Mutating a minibinder against a Porphyromonas redox-active protein

The target is a redox-active protein of the C_GCAxxG_C_C family from Porphyromonas, possibly a single domain of it. Its site is made of loops and neighbouring helices and is rich in basic side chains.

Target sequence: MAKSTDFFHVKPQNWNCAQSIQKGFQHVTKMSDEEIELTYRPMGGGRAEGGLCGALYSAENILKERGLPSIKDEFTRRAGGATCRELKGENKFPCTSAVDLAEELLTERLKEAGMDK

Starting design, an 89-residue minibinder: SLQNKLIDAFDKELEKGASKERLARVIEKIVKKLGGPKEAKGFLEDLEDAKTSDEMRHVFLEVLDYKGKKKELKEIRKILKENGFKVKN

Predicted complex (target, then binder):
């Protein structure tokens, strides 16, 4: 199974963190590449609601649509923040680490619910 | 998309062997023109820490992710063209 960071800022799509999570979990969501491009391109770089980290935003959307518990509190505790501004400025938490963390926590929720396939 | 055209222009300069100093100078101009003081500081620190062409590319792509609105991308296109980057219309 490919890691979400395999798609982060990689040619030819040059996808952001929100798109990278959606691509990495495409086997779960069945979302097309076209929808990932159109819907989640605007959600990187703190442009998601509340300035939220795009990786966390995508993971939260996947969980919400499936009625699964949020990972926001645990993500915040481990990353030191939930927004791109917090992660980039104060905590120096790299975007690749944020993508990996969101993927880890999302995978745990999906496995617990039997929805990881 | 306009964002990918800007990335292509940056990548072509990288492929031509543009110096890190030239690439950093352009990124710095973009960040100072379009960023608030705190935001600009963060990107300038990342730019200073970038040691490889790949790291420099990631800084530029993050700037585009953060400044991804159409009006901002058009201003970045203008800055790139003014600094000798070829950007397809």
């Amino acid at each position: 199974m490919a890691k979400s960071t395999d798609f982060f800022h990689v040619k030819p799509q040059n996808w952001n963190c929100a798109q990278s999570i959606q691509k990495g979990f495409q086997h779960v969501t069945k979302m097309s590449d076209e929808e990932i491009e159109l819907t989640y391109r605007p959600m990187g770089g703190g442009r998601a609601e509340g300035g939220l980290c795009g990786a966390l935003y995508s993971a939260e959307n996947i969980l919400k649509e499936r009625g699964l518990p949020s990972i926001k509190d645990e993500f915040t505790r481990r990353a030191g923040g939930a927004t791109c501004r917090e992660l980039k400025g104060e905590n120096k938490f790299p975007c690749t680490s944020a993508v990996d963390l969101a993927e880890e926590l999302l995978t745990e929720r999906l496995k617990e619910a039997g929805m990881d396939k | 998309s306009l964002q990918n055209k800007l990335i292509d222009a940056f990548d072509k300069e990288l492929e031509k062997g543009a110096s890190k100093e030239r690439l950093a100078r352009v990124i710095e101009k973009i960040v100072k023109k379009l960023g608030g003081p705190k935001e600009a500081k963060g990107f300038l620190e990342d730019l200073e820490d970038a040691k490889t062409s790949d790291e420099m590319r990631h800084v530029f792509l993050e700037v585009l992710d953060y400044k991804g609105k159409k009006k901002e991308l058009k201003e970045i296109r203008k800055i790139l063209k003014e600094n000798g980057f070829k950007v397809k219309n």

Target loops supply F8, H9, K11, P12, Q13, N14, N16, G44, G45, R47 and K92, and target helices add R41, R85 and K88. The binder's helix 1 faces target K11 and N14, helix 3 faces target K88 and K92, and helix 4 runs across target H9 toward G45. Every structure and effect here is computed rather than measured, resting on a model's assessment of the predicted interface. All mutations are in the binder, and each step is compared with the parent, the best design so far.

Step 1 tries Q3M/N4E/E62D, which is expected to hurt. On helix 1, binder Q3 and N4 only graze the target; M3 makes no lasting contact, and E4 puts a negative charge near target E37. On helix 4, binder E62 has a salt bridge to target K88, whereas the shorter D62 rests against target H9. Either the repulsion or the lost bridge could outweigh a new pairing of binder E39 with target R85. The starting design remains the parent.

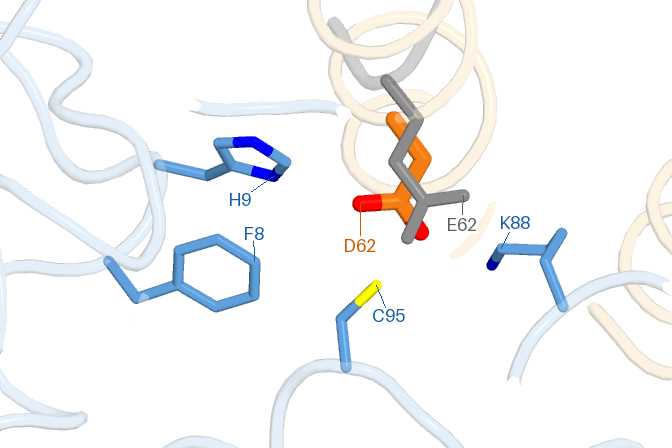
E62D beside target F8, H9, K88 and C95, with the old side chain in gray, the new one in orange and target residues in blue. Dashes in these pictures mark polar contacts in a single prediction; a bond that most other predictions lack is treated as absent in the text.

In step 2, K12E is expected to make little difference. Neither lysine nor glutamate at this helix 1 position holds a contact with the target, which probably explains why a full charge reversal is tolerated. The mutation is not kept.

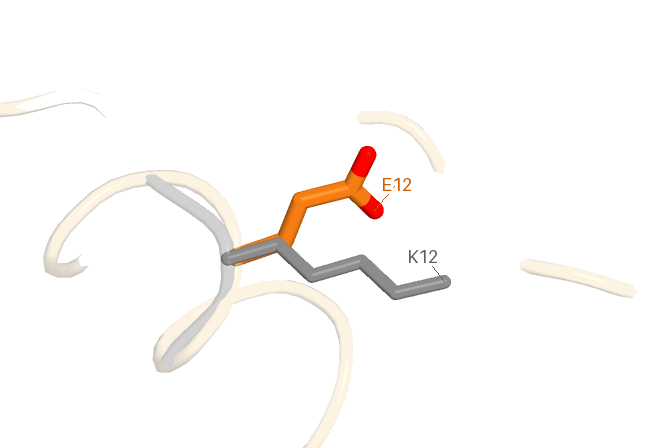
K12E, with no target residue near enough to be drawn.

Step 3 pairs D46E/E62S and is expected to help. The longer E46 on binder helix 3 keeps the salt bridge that D46 makes with target K88. Binder S62 gives up the bridge from E62 to the same lysine and only skims target H9 and K88. Binder F43 also leaves target K88, while binder K38 settles against target R85 despite their like charges. One acid may be enough for that lysine, though the two mutations are not tested separately. Both enter the parent.

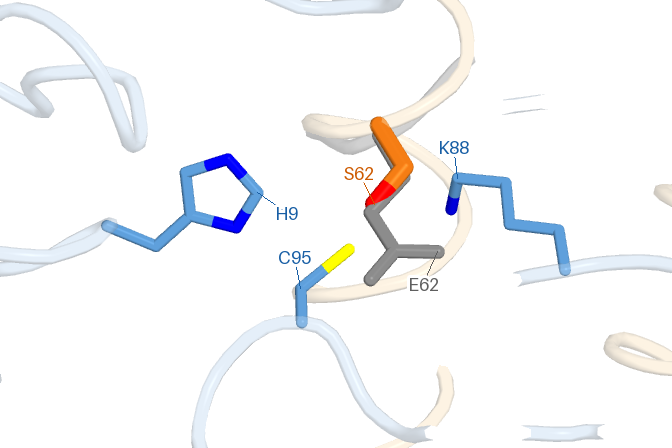
E62S with target H9, K88 and C95.

E45S/S62D, in step 4, is expected to hurt. On helix 3, binder S45 turns a glancing contact with target K92 into a hydrogen bond, and binder D62 restores a salt bridge to target K88. Binder F43 returns to that lysine, while binder K38 no longer lies against target R85. These mostly attractive changes do not explain the result. Aspartate at binder position 62 has now appeared in two poorer variants, which hints that it is ill suited there. The parent stands.

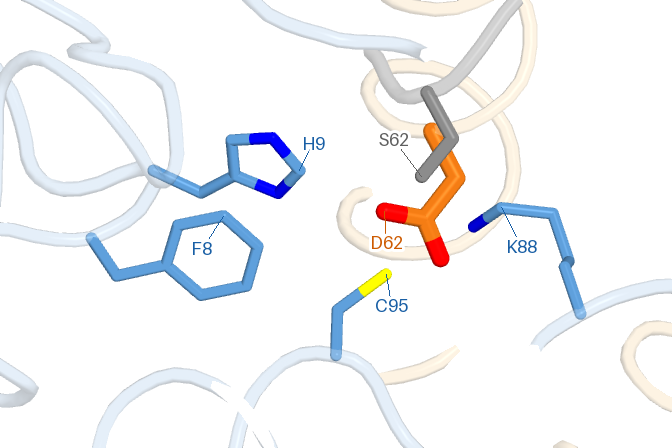
S62D among target F8, H9, K88 and C95.

Step 5 brings I7L/K38Q/E45Q and is expected to hurt badly. In the parent, binder I7 on helix 1 sits against target N14, binder K38 lies along target R85, and binder E45 brushes target K92. The variant cannot be placed on the target with confidence, so its contacts are unknown. Leucine branches differently from isoleucine and may fit the asparagine less well, but any of the three mutations could contribute. None is kept.

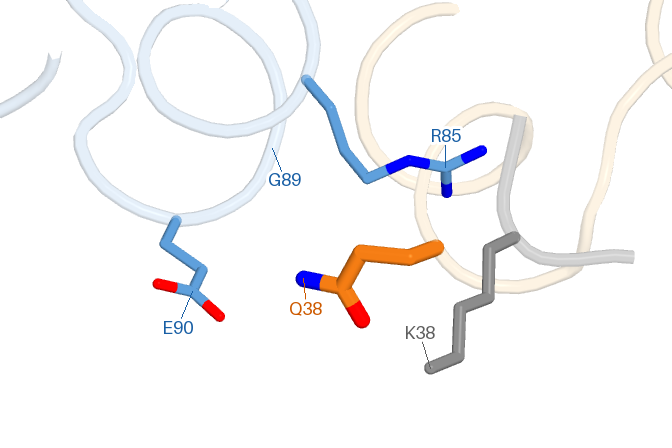
K38Q near target R85, G89 and E90.

The single mutation of step 6, Y66H, is expected to help. Binder Y66 on helix 4 leans on target G45; histidine keeps that contact and adds a hydrogen bond to the glycine's backbone. Having no side chain, glycine leaves its backbone accessible to a compact ring with polar nitrogens. This bond is the likely source of the gain, which comes even though binder E46 loses its salt bridge to target K88. H66 is carried forward.

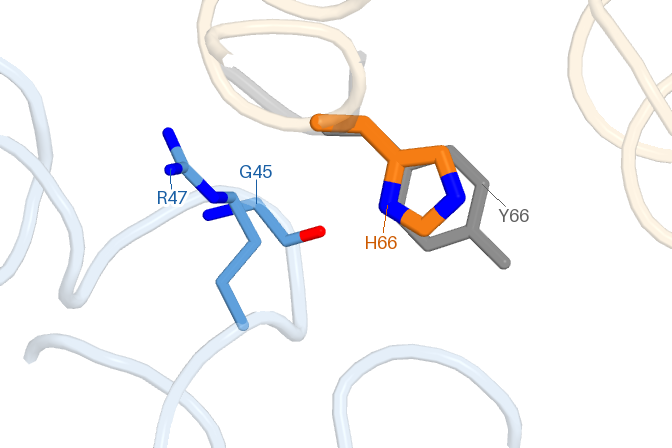
Y66H next to target G45 and R47.

Step 7, N4E/E46D/H66Y, is expected to hurt considerably. Binder N4 donates or accepts a hydrogen bond with target N14 in this parent, and E4 has no stable partner. The restored Y66 loses the backbone bond and only grazes target G45 and R47. Binder D46 does form a salt bridge with target K88, and binder K38 moves clear of the like charge on target R85, but these apparently cannot make up for the lost hydrogen bonds. The variant is dropped.

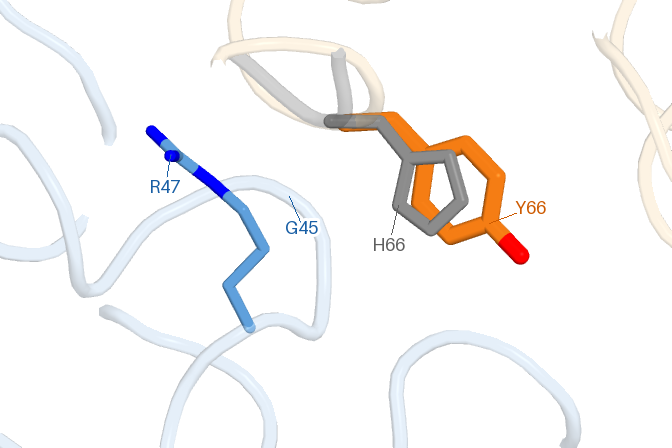
H66Y next to target G45 and R47.

Step 8 takes N4E alone, and it is expected to leave things about level. The hydrogen bond to target N14 disappears again. Meanwhile binder Q3 meets target R41, binder E46 regains its bridge to target K88, and binder R57 comes near the like charge of target K11. The bond from position 4 thus seems dispensable, which points to the two reversions in step 7, most plausibly H66Y given step 6. The parent keeps N4.

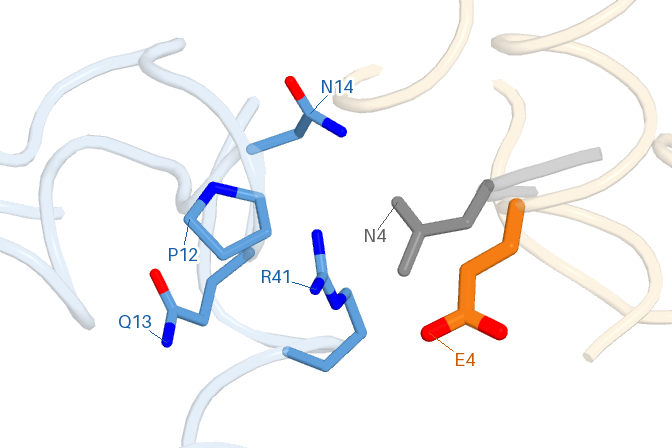
N4E with target P12, Q13, N14 and R41.

D11N follows in step 9 and is expected to hurt a great deal. Binder D11 on helix 1 lies against target K11 and forms a salt bridge with it. Asparagine is nearly the same size but neutral, and it makes only faint contact with target K11 and N14. The hydrogen bonds from binder N4 to target N14 and from binder H66 to target G45 also go, as H66 picks up contacts with target C84 and K88. Such distant changes suggest that the charge on D11 helps hold the whole binder in register. D11 stays.

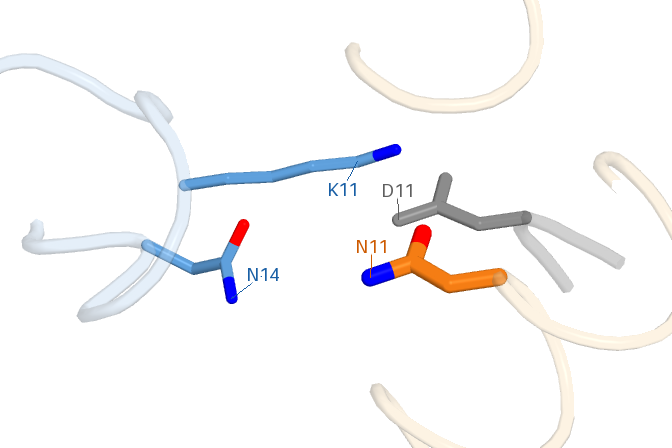
D11N facing target K11 and N14.

In step 10, N4A/D65Q is expected to hurt severely. In the parent, binder D65 on helix 4 hydrogen-bonds to target H9 and nestles against target N16, while binder N4 bonds to target N14. No reliable arrangement of the complex emerges for the variant. Since step 8 loses the position 4 bond at little cost, the longer, uncharged Q65 is the likelier cause. Both mutations are discarded.

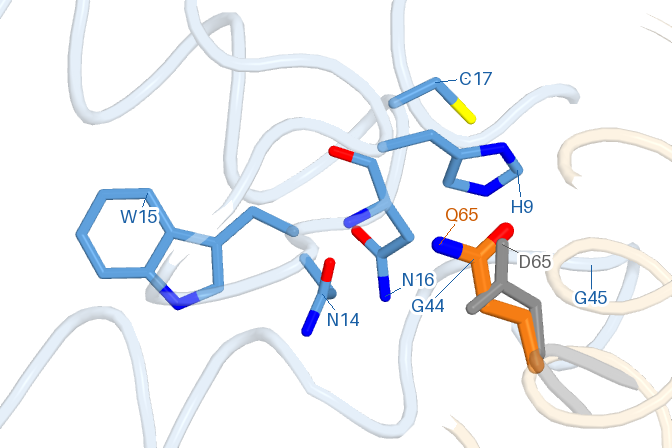
D65Q, laid onto the parent's pose, with target H9, N14, N16 and G45 among the residues drawn.

Step 11 introduces K69W, which is expected to hurt greatly. Binder K69, in the loop after helix 4, is only loosely in touch with target R47, and tryptophan finds no steady partner. Elsewhere, binder E46 bridges to target K88 and binder K38 is no longer close to the charge of target R85. Neither change looks harmful, so the contacts leave this loss unexplained. The parent retains K69.

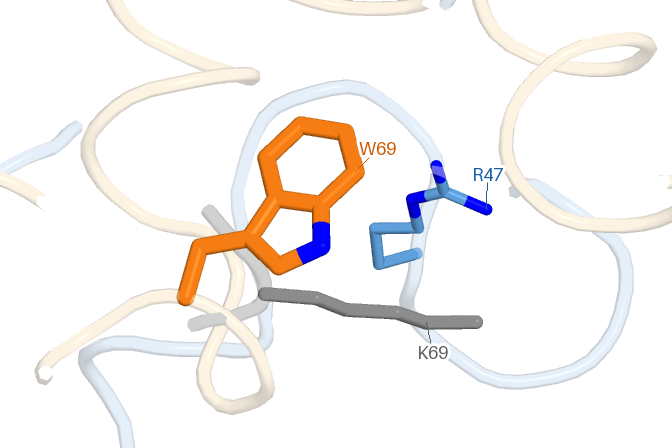
K69W near target R47.

Two charge reversals, E45R/R57E, make up step 12 and are expected to hurt badly. In the parent, binder E45 pairs with target K92, and binder R57 on helix 4 hydrogen-bonds both to the backbone of target H9 and to target N14. The variant has no trustworthy placement. Glutamate cannot replace arginine as a hydrogen bond donor, and R45 would face a lysine, so either mutation could be responsible. Neither is kept.

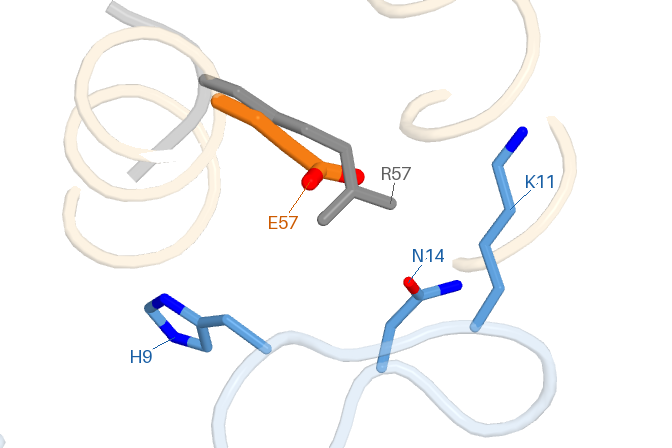
R57E, overlaid on the parent's pose, with target H9, K11 and N14.

D65Y, alone in step 13, is expected to hurt severely. It replaces the small acid that engages target H9 and N16 with a large aromatic ring, and the prediction no longer settles on a binding mode. Taken with D65Q, this suggests that the space between the target loops calls for a short side chain, a negative charge, or both. Binder D65 remains.

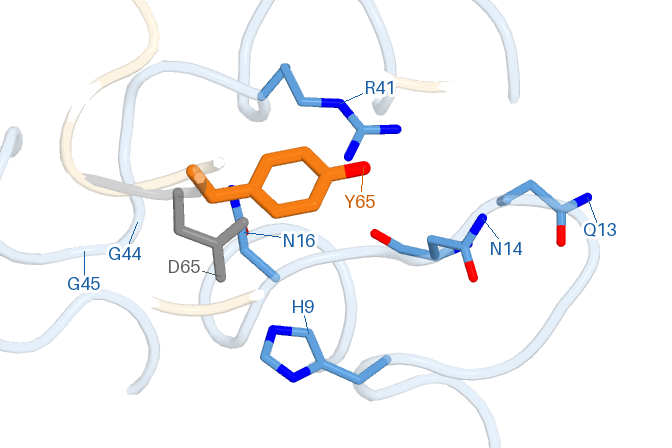
D65Y, laid onto the parent's pose, with target residues including H9, N16, R41 and G45.

Step 14 combines L61Y/D65Y/H66D on helix 4 and is expected to hurt a great deal. The parent's L61 covers target H9 and N14, its D65 bonds to target H9, and its H66 bonds to target G45. With all three replaced, the binder's position is too uncertain to read contacts from. D65Y has that effect by itself, so this step says little about the other two mutations. The parent is unchanged.

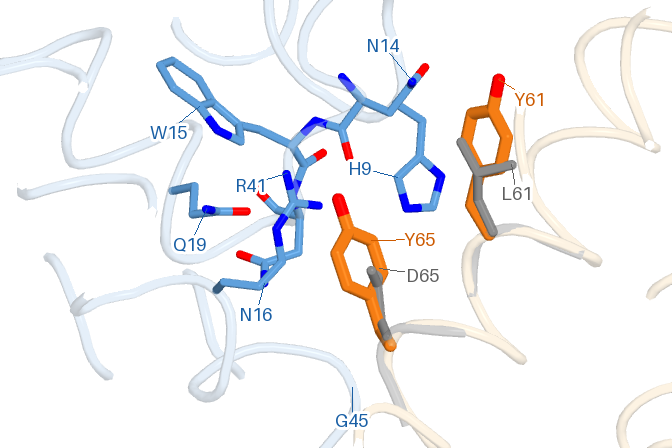
D65Y and L61Y, overlaid on the parent's pose, with target residues including H9, N14, W15 and N16.

For K38D in step 15, no appreciable change is expected. Binder K38 on helix 3 sits near the like charge of target R85. Aspartate removes that repulsion but hardly reaches the arginine and forms no salt bridge, and binder N4 loses its hydrogen bond to target N14. An opposite charge seems to offer little when the side chains do not pair. K38 stays in the parent.

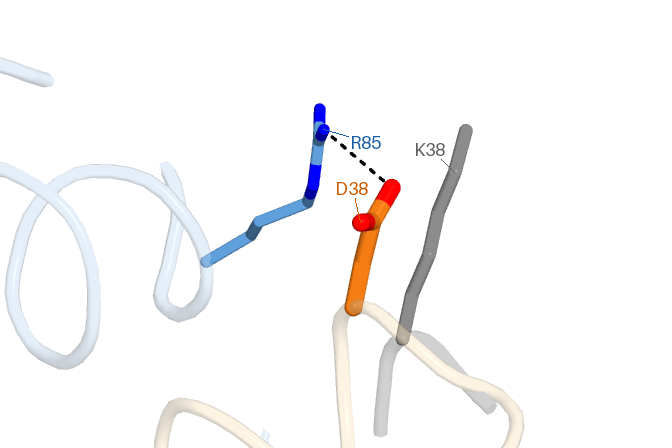
K38D beside target R85.

Step 16, L61V/G68D, is expected to hurt sharply. Binder L61 spans target H9 and N14, while the shorter valine reaches only H9. In the loop after helix 4, binder G68 barely meets target R47, whereas D68 lies against it and forms a salt bridge; binder E46 also bridges to target K88. The added bridges do not rescue the design. Thinner packing at position 61 is a plausible cause, as is the loss of glycine's backbone freedom in the loop. Both mutations are set aside.

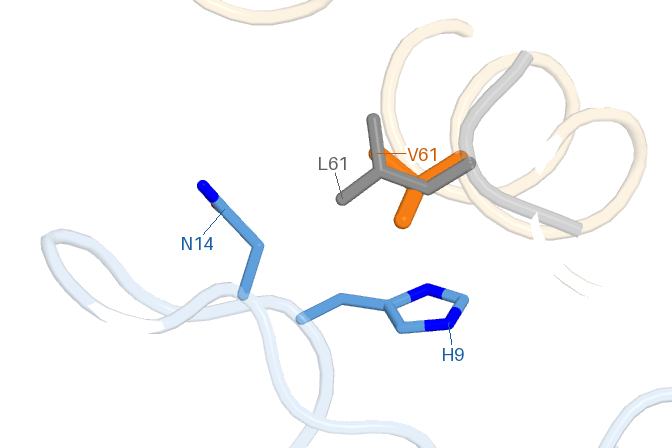
L61V with target H9 and N14.

N4Q/G35I/E45S arrives in step 17 and is expected to help. Binder Q4 preserves the hydrogen bond to target N14 with a longer amide. Binder loop position 35 has no lasting target contact as either glycine or isoleucine. Binder S45 trades the salt bridge with target K92 for a hydrogen bond, while along the same helix E39 comes against target R85 and E46 both contacts and bridges target K88. Helix 3 may therefore be seated better, but no single mutation can be credited, and E45S is also part of the poorer variant in step 4. All three join the parent.

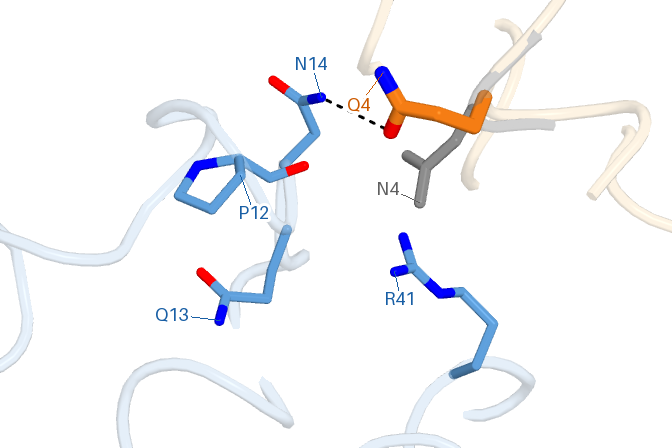
N4Q with target P12, Q13, N14 and R41.

In step 18, L61F/S62R is expected to hurt heavily. The parent's L61 fits against target H9 and N14, and its S62 sits lightly by target H9 and K88. The variant yields no dependable complex. Phenylalanine may crowd the target loop, and arginine would bring bulk and positive charge close to a lysine, but the two effects cannot be separated. The pair is not carried forward.

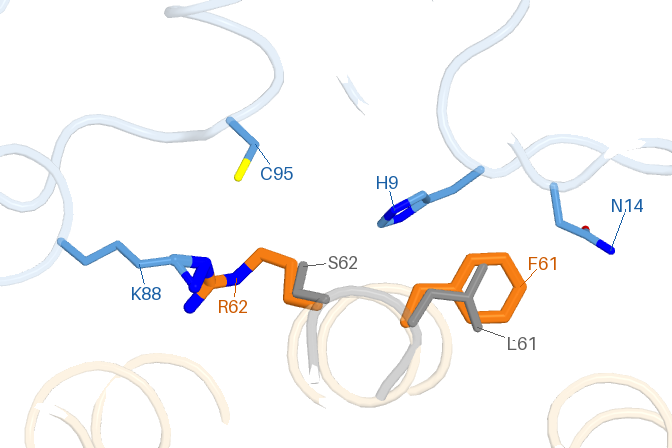
L61F and S62R with target H9, N14, K88 and C95.

Step 19 makes D11G/D49G, which is expected to hurt substantially. Binder D11 forms a salt bridge with target K11, and binder D49 on helix 3 forms one with target K92; neither glycine keeps a contact. Binder E46 also loses its close fit against target K88. The result agrees with step 9, where removing the charge at position 11 is enough for a large loss, although D49G may add to it and glycine tends to destabilize helices. The parent keeps both aspartates.

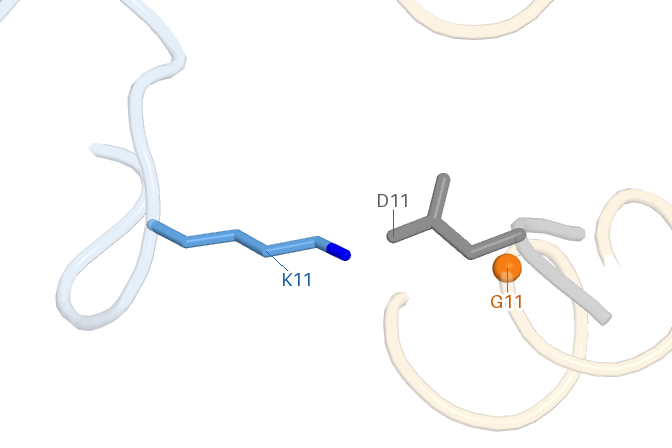
D11G near target K11.

The best design overall is that of step 17, which carries N4Q/G35I/E45S/D46E/E62S/Y66H, collected in steps 3, 6 and 17. Together these mutations are expected to help greatly relative to the start, and the interface is predicted with confidence.

Final design: SLQQKLIDAFDKELEKGASKERLARVIEKIVKKLIGPKEAKGFLSELEDAKTSDEMRHVFLSVLDHKGKKKELKEIRKILKENGFKVKN

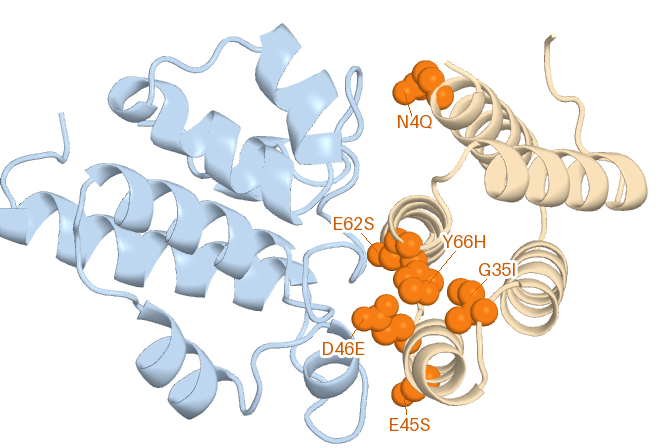
The whole final complex, with the target in pale blue, the binder in pale orange and the side chains that differ from the start as orange spheres.

The predictions favor a binder whose helix 4 fits closely to the loops around target H9. That means a hydrogen bond donor like binder R57 for the backbone of target H9 and for target N14, with binder H58 against target F8 and H9. Leucine is favored at binder position 61, although its replacements are tried only alongside other mutations. Binder position 65 favors aspartate, beside target H9 and N16, and position 66 favors histidine over tyrosine, probably for its bond to the backbone of target G45.

Around this core, the predictions favor well-placed acids facing the target's basic residues. On helix 1, binder D11 and E15 pair with target K11, with direct evidence that D11 matters, while binder I7 and Q4 meet target N14. On helix 3, binder E39, E46 and D49 pair with target R85, K88 and K92 respectively, and binder F43 lies along target K88. Small serines at binder positions 45 and 62 suit the best design, and binder positions 4, 12 and 38 each tolerate an acid without gain.

The predictions argue against neutralizing binder D11, enlarging D65 or placing tryptophan at 69. Less directly, they also disfavor reversing the charge of binder R57, resizing L61, or putting aspartate or arginine at 62. An extra salt bridge is not enough on its own: several poorer variants gain one, and the favored designs are those that keep the fit to the target loops intact.